Mutating a minibinder against a Eubacteriales HU domain-containing protein

The target was an HU domain-containing protein from Eubacteriales.

Target sequence: MRLQIYMSPMLSERLCKEALDKQMKPCELADQILKDHFGIREDKEDYQKALHNLIEEIDQFLKDDEKVKKVGGTFTLLDFESFRSIGTPAVRSAVGRGIAKYFKERKDVEYCRDANGEICRTRSRHAAIYKIRQD

Starting binder sequence: MTKEEIKKVKESMGKRFEAIKDKELIDLTKNQWVNLGAYALIVYGPDKATEEYGFQDDEDFNALPKLAENTLTKEELELFKKAFKEYQ

In silico complex, binder last:
């Protein structure tokens, strides 16, 4: 829904100046201020739910020995519906970072790296490849 | 990317990047997320952009130019596109 509001010149100038300092559009800053005032955390809730669902989906995949063997002990996040369904780019990258942290604390999954130490990536979308450690 | 090109990006974008680099990604605005991703790819390369900032695939990197139309200067955008081409 789009709303139009009148702002005093002083409010408008203050909003625009603070938005510039924060690398935001004025409408984005206004939205953030109103959300903070009302306690609305939509993106954070979306992130937490998506990360939780993705971890569950990956953990179920890791328990299925036949699926793991079929793909040679590797996966990308694109293999999982919980990741593909994220529609907000910033939420998507935040989930990606959260997954990297989650597996860094576990010792069973890591980035697949080539001889130069660079992350292996798929040919078509250059998706980062994770490998399942065989201990 | 040449050392001179990287130096230009550091001079142009460095303060913007330093102001946001330690924020939670979910707390960034769209423009801040674009500045973070573009700087990381140009200055550090794709692996660090993935490891530190969660940019997993081409969809993540391709979203930056589409969202960045008024966020990056023309020169910054050209250097980003060059870095992205070199990454591929």
């Amino acid at each position: 829904m789009r709303l139009q509001i009148y702002m005093s010149p002083m409010l408008s100038e203050r909003l625009c100046k603070e938005a510039l300092d924060k690398q935001m559009k004025p409408c984005e800053l206004a939205d953030q201020i109103l959300k903070d005032h009302f306690g609305i955390r939509e993106d954070k809730e979306d992130y937490q739910k998506a990360l939780h669902n993705l971890i569950e989906e990956i953990d179920q995949f890791l328990k299925d020995d036949e699926k793991v063997k079929k793909v040679g002990g590797t996966f990308t996040l694109l293999d999982f519906e919980s990741f593909r369904s994220i529609g907000t780019p910033a939420v998507r990258s935040a989930v990606g970072r959260g997954i990297a942290k989650y597996f860094k604390e576990r010792k069973d999954v890591e980035y697949c790296r080539d001889a130069n130490g660079e992350i292996c990536r798929t040919r078509s979308r250059h998706a980062a490849i994770y490998k399942i450690r065989q201990d | 990317m040449t050392k001179e090109e990287i130096k230009k990006v550091k001079e142009s974008m460095g303060k913007r990047f330093e102001a946001i680099k330690d924020k939670e990604l979910i707390d960034l605005t769209k423009n801040q997320w674009v500045n973070l991703g573009a700087y990381a790819l140009i200055v550090y390369g794709p692996d660090k952009a993935t490891e530190e900032y969660g940019f997993q695939d081409d969809e993540d990197f391709n979203a930056l130019p589409k969202l960045a139309e008024n966020t990056l200067t023309k020169e910054e955008l050209e250097l980003f596109k060059k870095a992205f081409k070199e990454y591929q």

All structures and binding outcomes here were computed, and none was checked by experiment.

Predicted affinity was maintained after Asp60Tyr in the starting binder, which remained the template, the best design so far. Asp60 had formed a salt bridge with target Arg92, whereas tyrosine packed on target Pro89, which binder Ala63 and Leu67 stopped touching. The bridge seemed dispensable, perhaps because binder Asp57 and Glu59 also paired with that arginine.

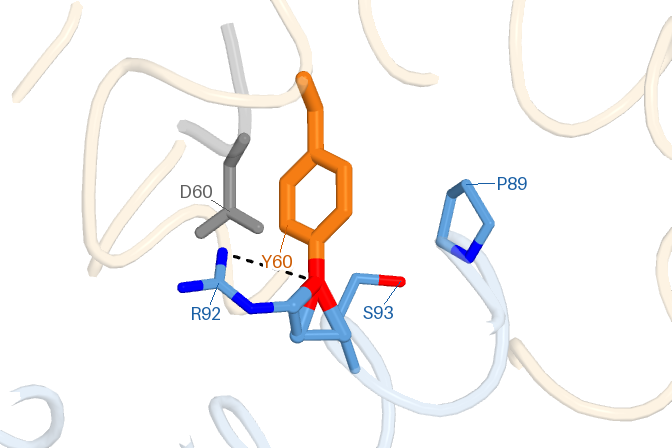
Asp60Tyr near target Pro89, Arg92 and Ser93, with the old side chain gray, the new one orange and target residues blue. Each close-up shows one of several predicted models, with close polar atoms joined by dashes; some don't hold up in repeat predictions, and the text doesn't count them.

In the Ser12Leu + Asn35Gln mutant, the modelled interaction was strengthened, and this became the template. Position 12, in the first helix, made no steady target contact either way. Asn35 had hydrogen-bonded to target Gln23, which the longer glutamine only grazed, and binder Gln32 lost its bond to the target Lys22 backbone. These contacts did not explain the gain.

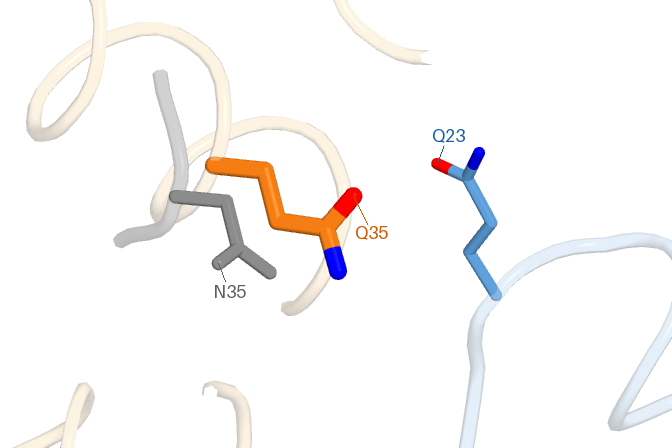
Asn35Gln beside target Gln23.

Set against the new template, Arg16Glu + Ala63Gln was predicted to be inferior. Neither residue at 16 steadily touched the target, while glutamine at 63, in the fourth helix, rested on target Pro89 as alanine had. A larger polar group may have suited the proline ring poorly, but the charge reversal could also have been responsible.

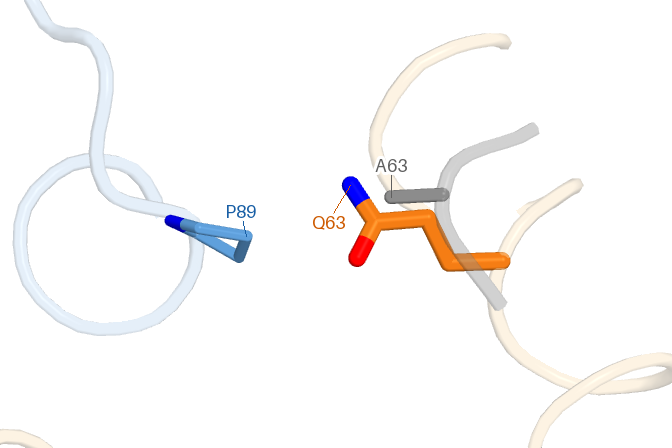
Ala63Gln beside target Pro89.

Modelling suggested that Asp47Lys + Asp57Lys lost a great deal of affinity, and no reliable pose emerged. Asp47, in the third helix, had bonded to the target Ile119 backbone and formed a salt bridge with target Arg121. Asp57, in the following loop, had paired with target Arg92. Lysines would bring positive charge to both arginines, a likely source of repulsion.

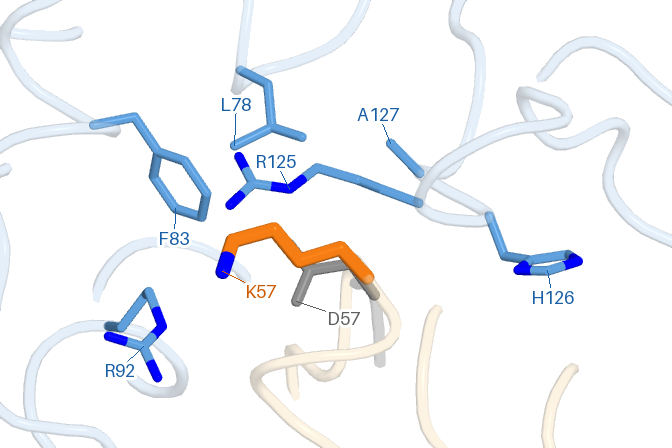
Asp57Lys among target Leu78, Phe83, Arg92, Arg125, His126 and Ala127.

Swapped into the template, Thr29Leu + Gln56Tyr severely impaired predicted binding and left the pose uncertain. Thr29 had only brushed target Gln32. Binder Gln56, however, had lain against target Leu77, Phe83 and Gly96, hydrogen-bonding to Tyr130 and, backbone to backbone, to Ala128. A ring may not have fitted that enclosed site, though the mutation was not tested alone.

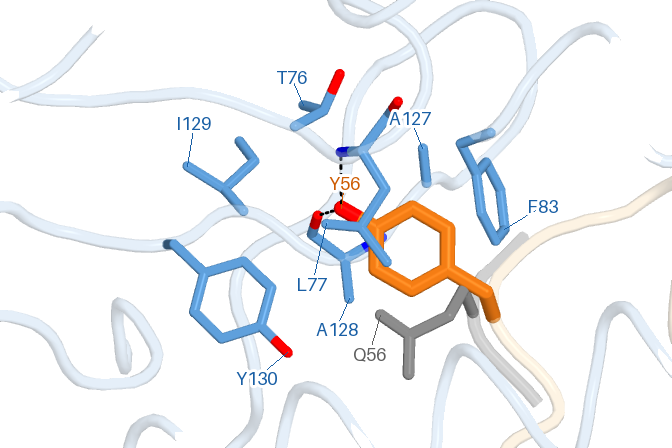
Gln56Tyr among target Leu77, Phe83, Ala128 and Tyr130.

Computed affinity fell sharply after Glu24Trp + Gly54Val, again without a dependable pose. Both original loop residues had made only glancing contacts, Glu24 with target Arg97 and Gly54 with target Arg92, Ser93, Gly96 and Arg97. Valine might have crowded that target helix or strained a turn needing glycine, and tryptophan could have added to the problem.

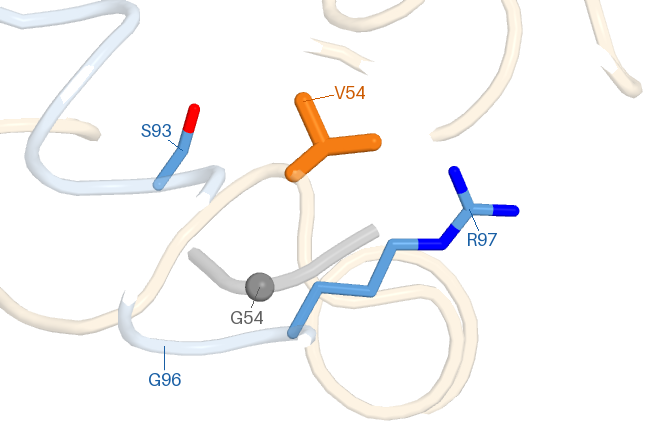
Gly54Val laid onto the earlier pose, near target Ser93, Gly96 and Arg97.

In the Glu51Asp + Ala63Tyr mutant, the predicted interaction was greatly weakened. Glu51, in the third helix, had packed on target Tyr111 and Ile119 and formed a salt bridge with Arg113. The shorter aspartate kept Tyr111 but paired with target Lys104 instead, while Tyr63 still touched target Pro89. Lost reach at 51, added bulk at 63 or both could have been the cause.

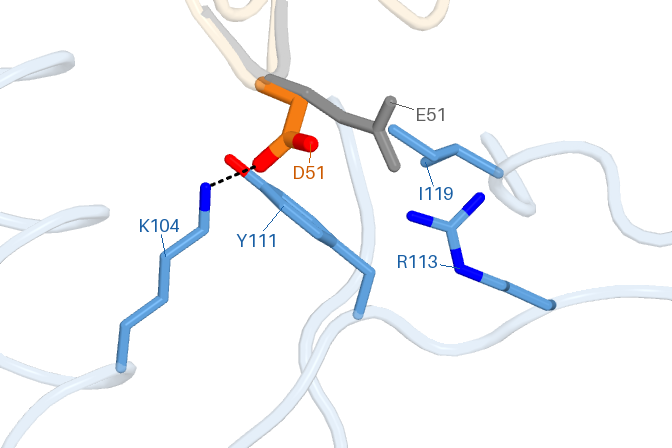
Glu51Asp among target Lys104, Tyr111, Arg113 and Ile119.

Compared with the template, Asp27Ser + Phe61Tyr was computed to be far inferior. Position 27 had no steady target contact before or after. Tyrosine at 61 lost phenylalanine's faint contact with target Arg121, while binder Tyr87 gained a hydrogen bond to that arginine. Such small changes did not account for the loss.

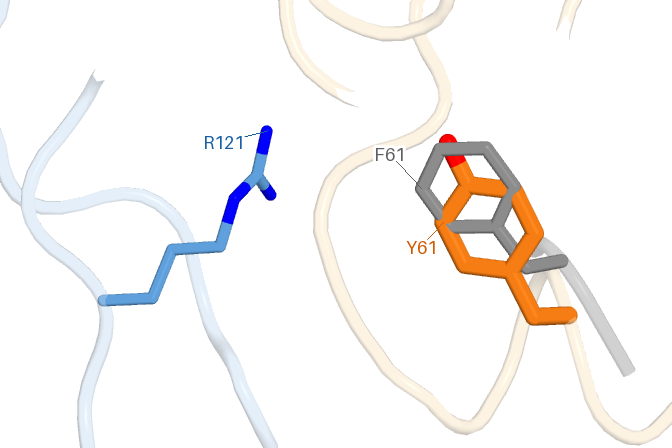
Phe61Tyr near target Arg121.

The models indicated that Gly54Gln + Gln56Trp gave up much of the affinity. Gln54 packed on target Arg97, but Trp56 abandoned the site by target Leu77, Phe83, Ala128 and Tyr130 and merely grazed Arg121. This again suggested that an aromatic ring did not fit at 56, although replacing the glycine may have contributed.

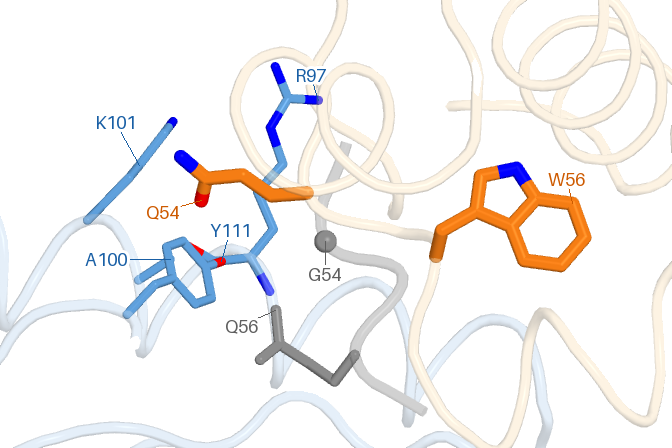
Gly54Gln + Gln56Trp near target Arg97, Ala100, Lys101 and Tyr111, with the old binder laid onto the new pose.

Introduced alone, Asp58Ser badly impaired modelled binding. Asp58, at the start of the fourth helix, had bonded backbone to backbone with target Arg125, packed on Arg125 and His126, and hydrogen-bonded to His126. Serine held on to Arg125 but lost the histidine entirely. The carboxylate's reach and charge probably mattered on this basic target loop.

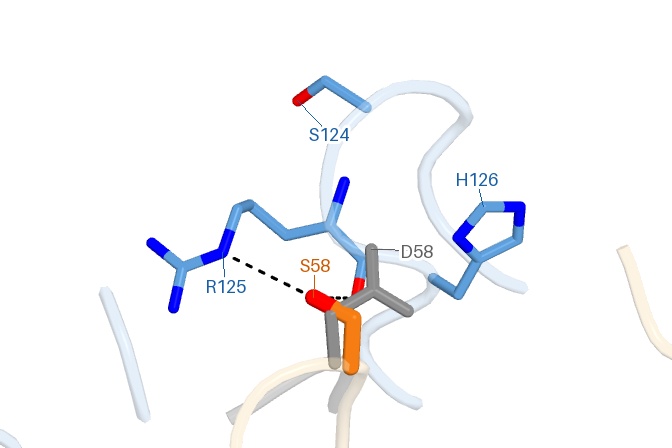
Asp58Ser beside target Ser124, Arg125 and His126.

Predicted affinity dropped steeply after Asn31Glu. Asn31, in the second helix, had packed on target Gln23 and hydrogen-bonded to its backbone, whereas glutamate found no steady contact. A longer, charged side chain that cannot donate a hydrogen bond was presumably a poor match for that backbone.

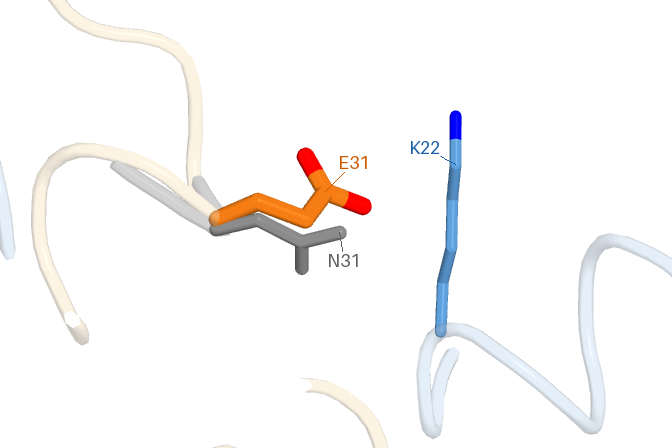
Asn31Glu near target Lys22, with the old binder laid onto the new pose.

In the Ile26Asp mutant, the computed interaction was weakened. This loop isoleucine had packed on target Asp43, Lys44, Tyr47 and Val91, and aspartate kept only Lys44. The pose shifted, drawing binder Leu25 off target Ser93 and Ala94 and onto Tyr47. The patch appeared to prefer a hydrophobic side chain.

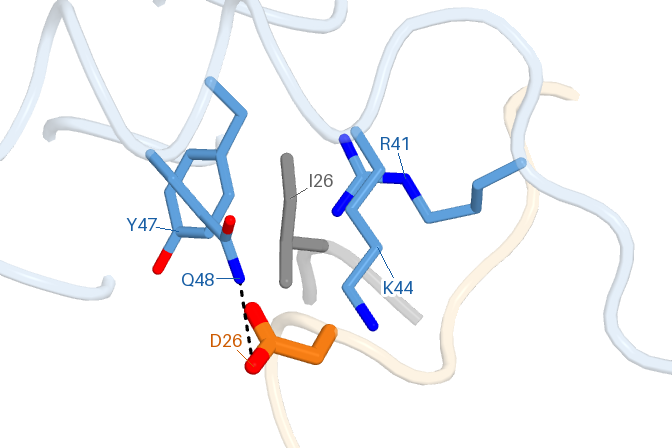
Ile26Asp near target Arg41, Lys44, Tyr47 and Gln48, with the old binder laid onto the new pose.

Against the template, Pro65Gly was predicted to be superior, and it was carried forward. Neither residue steadily touched the target, and the only contact change was that binder Asn31 stopped packing on target Gln23. Removing a proline may have relaxed the fourth helix, but the contacts offered no explanation.

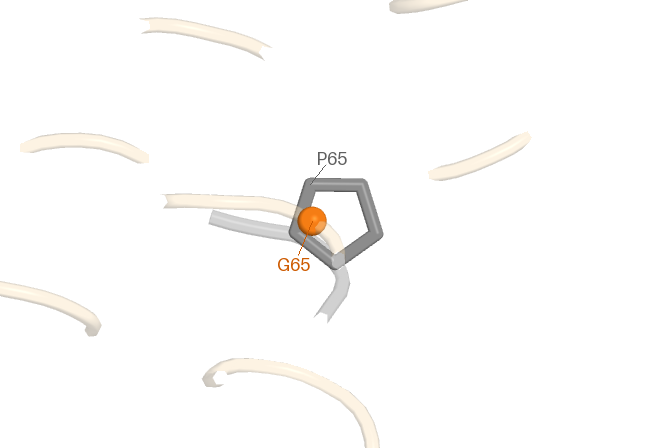
Pro65Gly, with no target residue close enough to be drawn.

Modelling suggested that Ala63Ile lost affinity relative to this new template. Isoleucine packed on target Pro89, just as alanine had, so the extra bulk bought no new partner. Together with the glutamine and tyrosine mutants, this pointed to a preference for a small residue here.

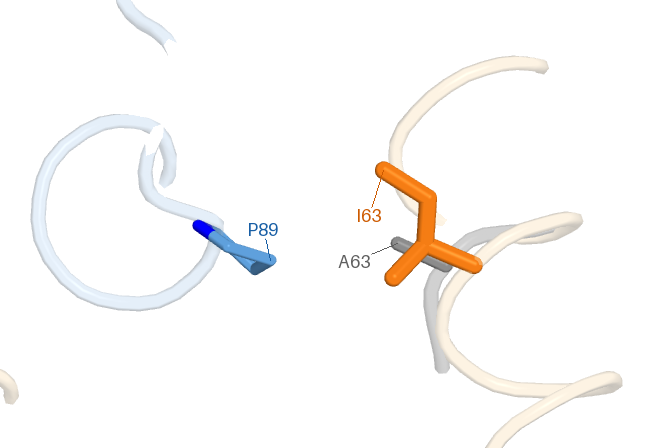
Ala63Ile beside target Pro89.

Placed in the template, Glu24Asp + Phe55Tyr impaired predicted binding. Aspartate lost the glutamate's slight contact with target Arg97, and the loop ring at 55 went from grazing target Arg121 to grazing Ser93. These marginal contacts gave no clear reason for the decline.

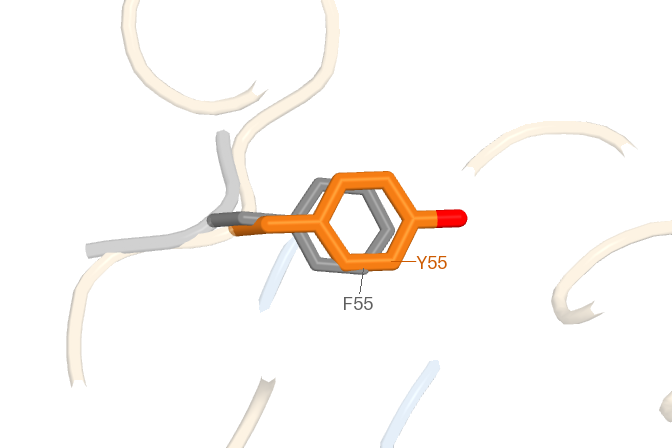
Glu24Asp + Phe55Tyr at position 55, with no target residue close enough to be drawn.

Expected affinity decreased after Glu24Ile + Pro46Arg. Ile24 made no steady target contact. The backbone of Pro46, in the third helix, had hydrogen-bonded to target Arg121, whereas the new arginine lay against that residue without the bond. Repulsion between the two positive charges was a plausible cause, and binder Asp57 also slipped off target Leu78.

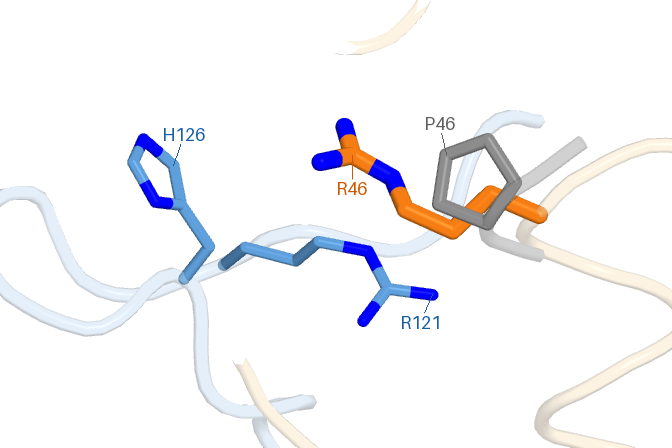
Pro46Arg near target Arg121 and His126.

In the Asn31Ser + Thr71Ala mutant, the modelled interaction was preserved, and the template stayed as it was. Asn31, which in this template bonded to the target Lys22 backbone, gave way to a serine that bonded to target Glu28, as binder Thr29 now also did. Ala71 lost a faint contact with target Gln23. A small neutral polar residue at 31 could apparently find an alternative partner.

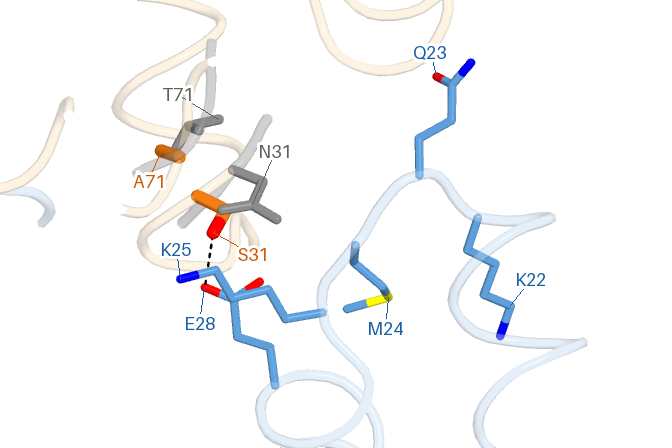
Asn31Ser + Thr71Ala near target Lys22, Gln23, Met24, Lys25 and Glu28.

Set beside the template, Ile26Asp + Asn31Glu was computed to be inferior. Asp26 retained the isoleucine's contacts with target Lys44 and Tyr47, though with a far less hydrophobic group. Glu31 lost the bond to the target Lys22 backbone and gained nothing. The direction agreed with both earlier single mutants.

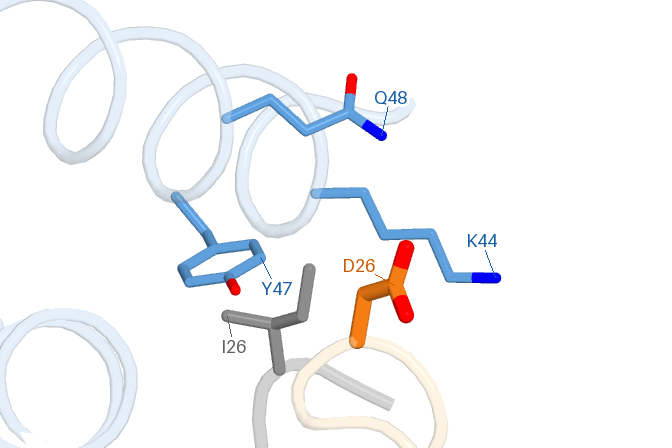
Ile26Asp near target Lys44, Tyr47 and Gln48, with the old binder laid onto the new pose.

The models suggested that Val34Thr + Ala49Leu gained affinity, and this mutant became the template. Neither position, in the second and third helices respectively, steadily touched the target before or after. Binder Phe55 now packed on target Ser93 and binder Gln56 bonded to target Tyr111, while binder Pro46 and Glu51 lost their contacts with target Arg121 and Tyr111, respectively. Repacking within the binder may have adjusted the loop, but neither mutation could be credited alone.

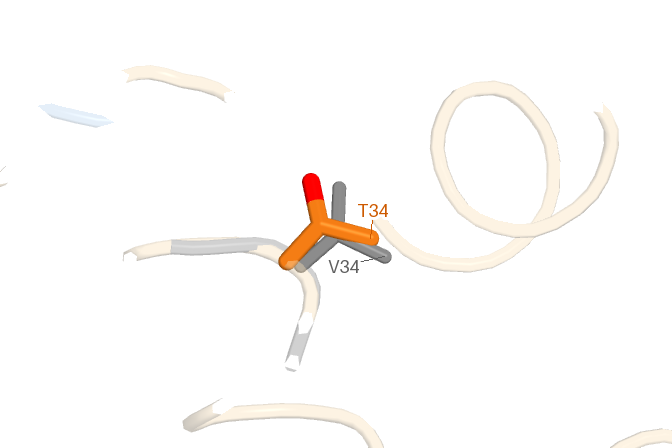
Val34Thr, with no target residue close enough to be drawn.

That mutant was the best design overall, carrying Ser12Leu + Val34Thr + Asn35Gln + Ala49Leu + Pro65Gly. Its interface was confidently modelled, and its predicted binding was far better than that of the starting binder.

Final binder sequence: MTKEEIKKVKELMGKRFEAIKDKELIDLTKNQWTQLGAYALIVYGPDKLTEEYGFQDDEDFNALGKLAENTLTKEELELFKKAFKEYQ

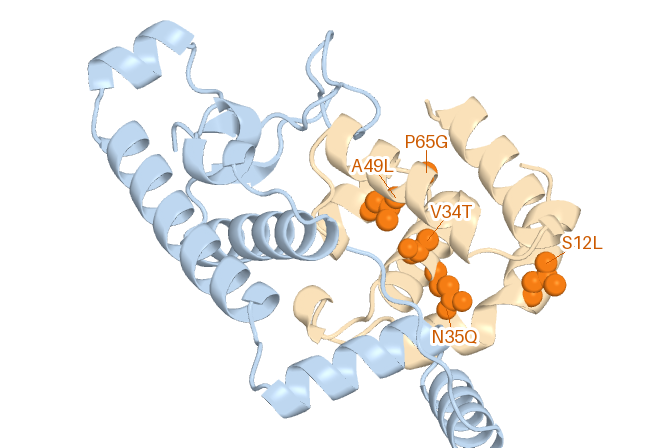
The final complex, with the target pale blue, the binder pale orange and the side chains that differ from the start as orange spheres.

The predictions favored a binder that met this target's basic residues with acids: Asp47 for target Arg121, Glu51 for Arg113, Asp57 for Arg92 and Asp58 for His126. Only Asp58 among these was tested alone, and the additional acid at 60 was replaceable. They also favored Gln56 reaching in by target Leu77 and Phe83, glycine at 54, hydrophobic Ile26 on target Lys44 and Tyr47, a small neutral polar residue at 31, and alanine at 63 against target Pro89. Binder Leu25 and Trp33 packed around target Ser93, and binder Thr50 bonded to target Arg121, but these were never varied.

The models disfavored positive charge facing the arginines, acids at 26 or 31, and added bulk at 54, 56 or 63, though several of these lessons rested on paired mutations. Every predicted gain came from mutations with little or no target contact, so the results favored keeping the main contacts and varying the scaffold behind them.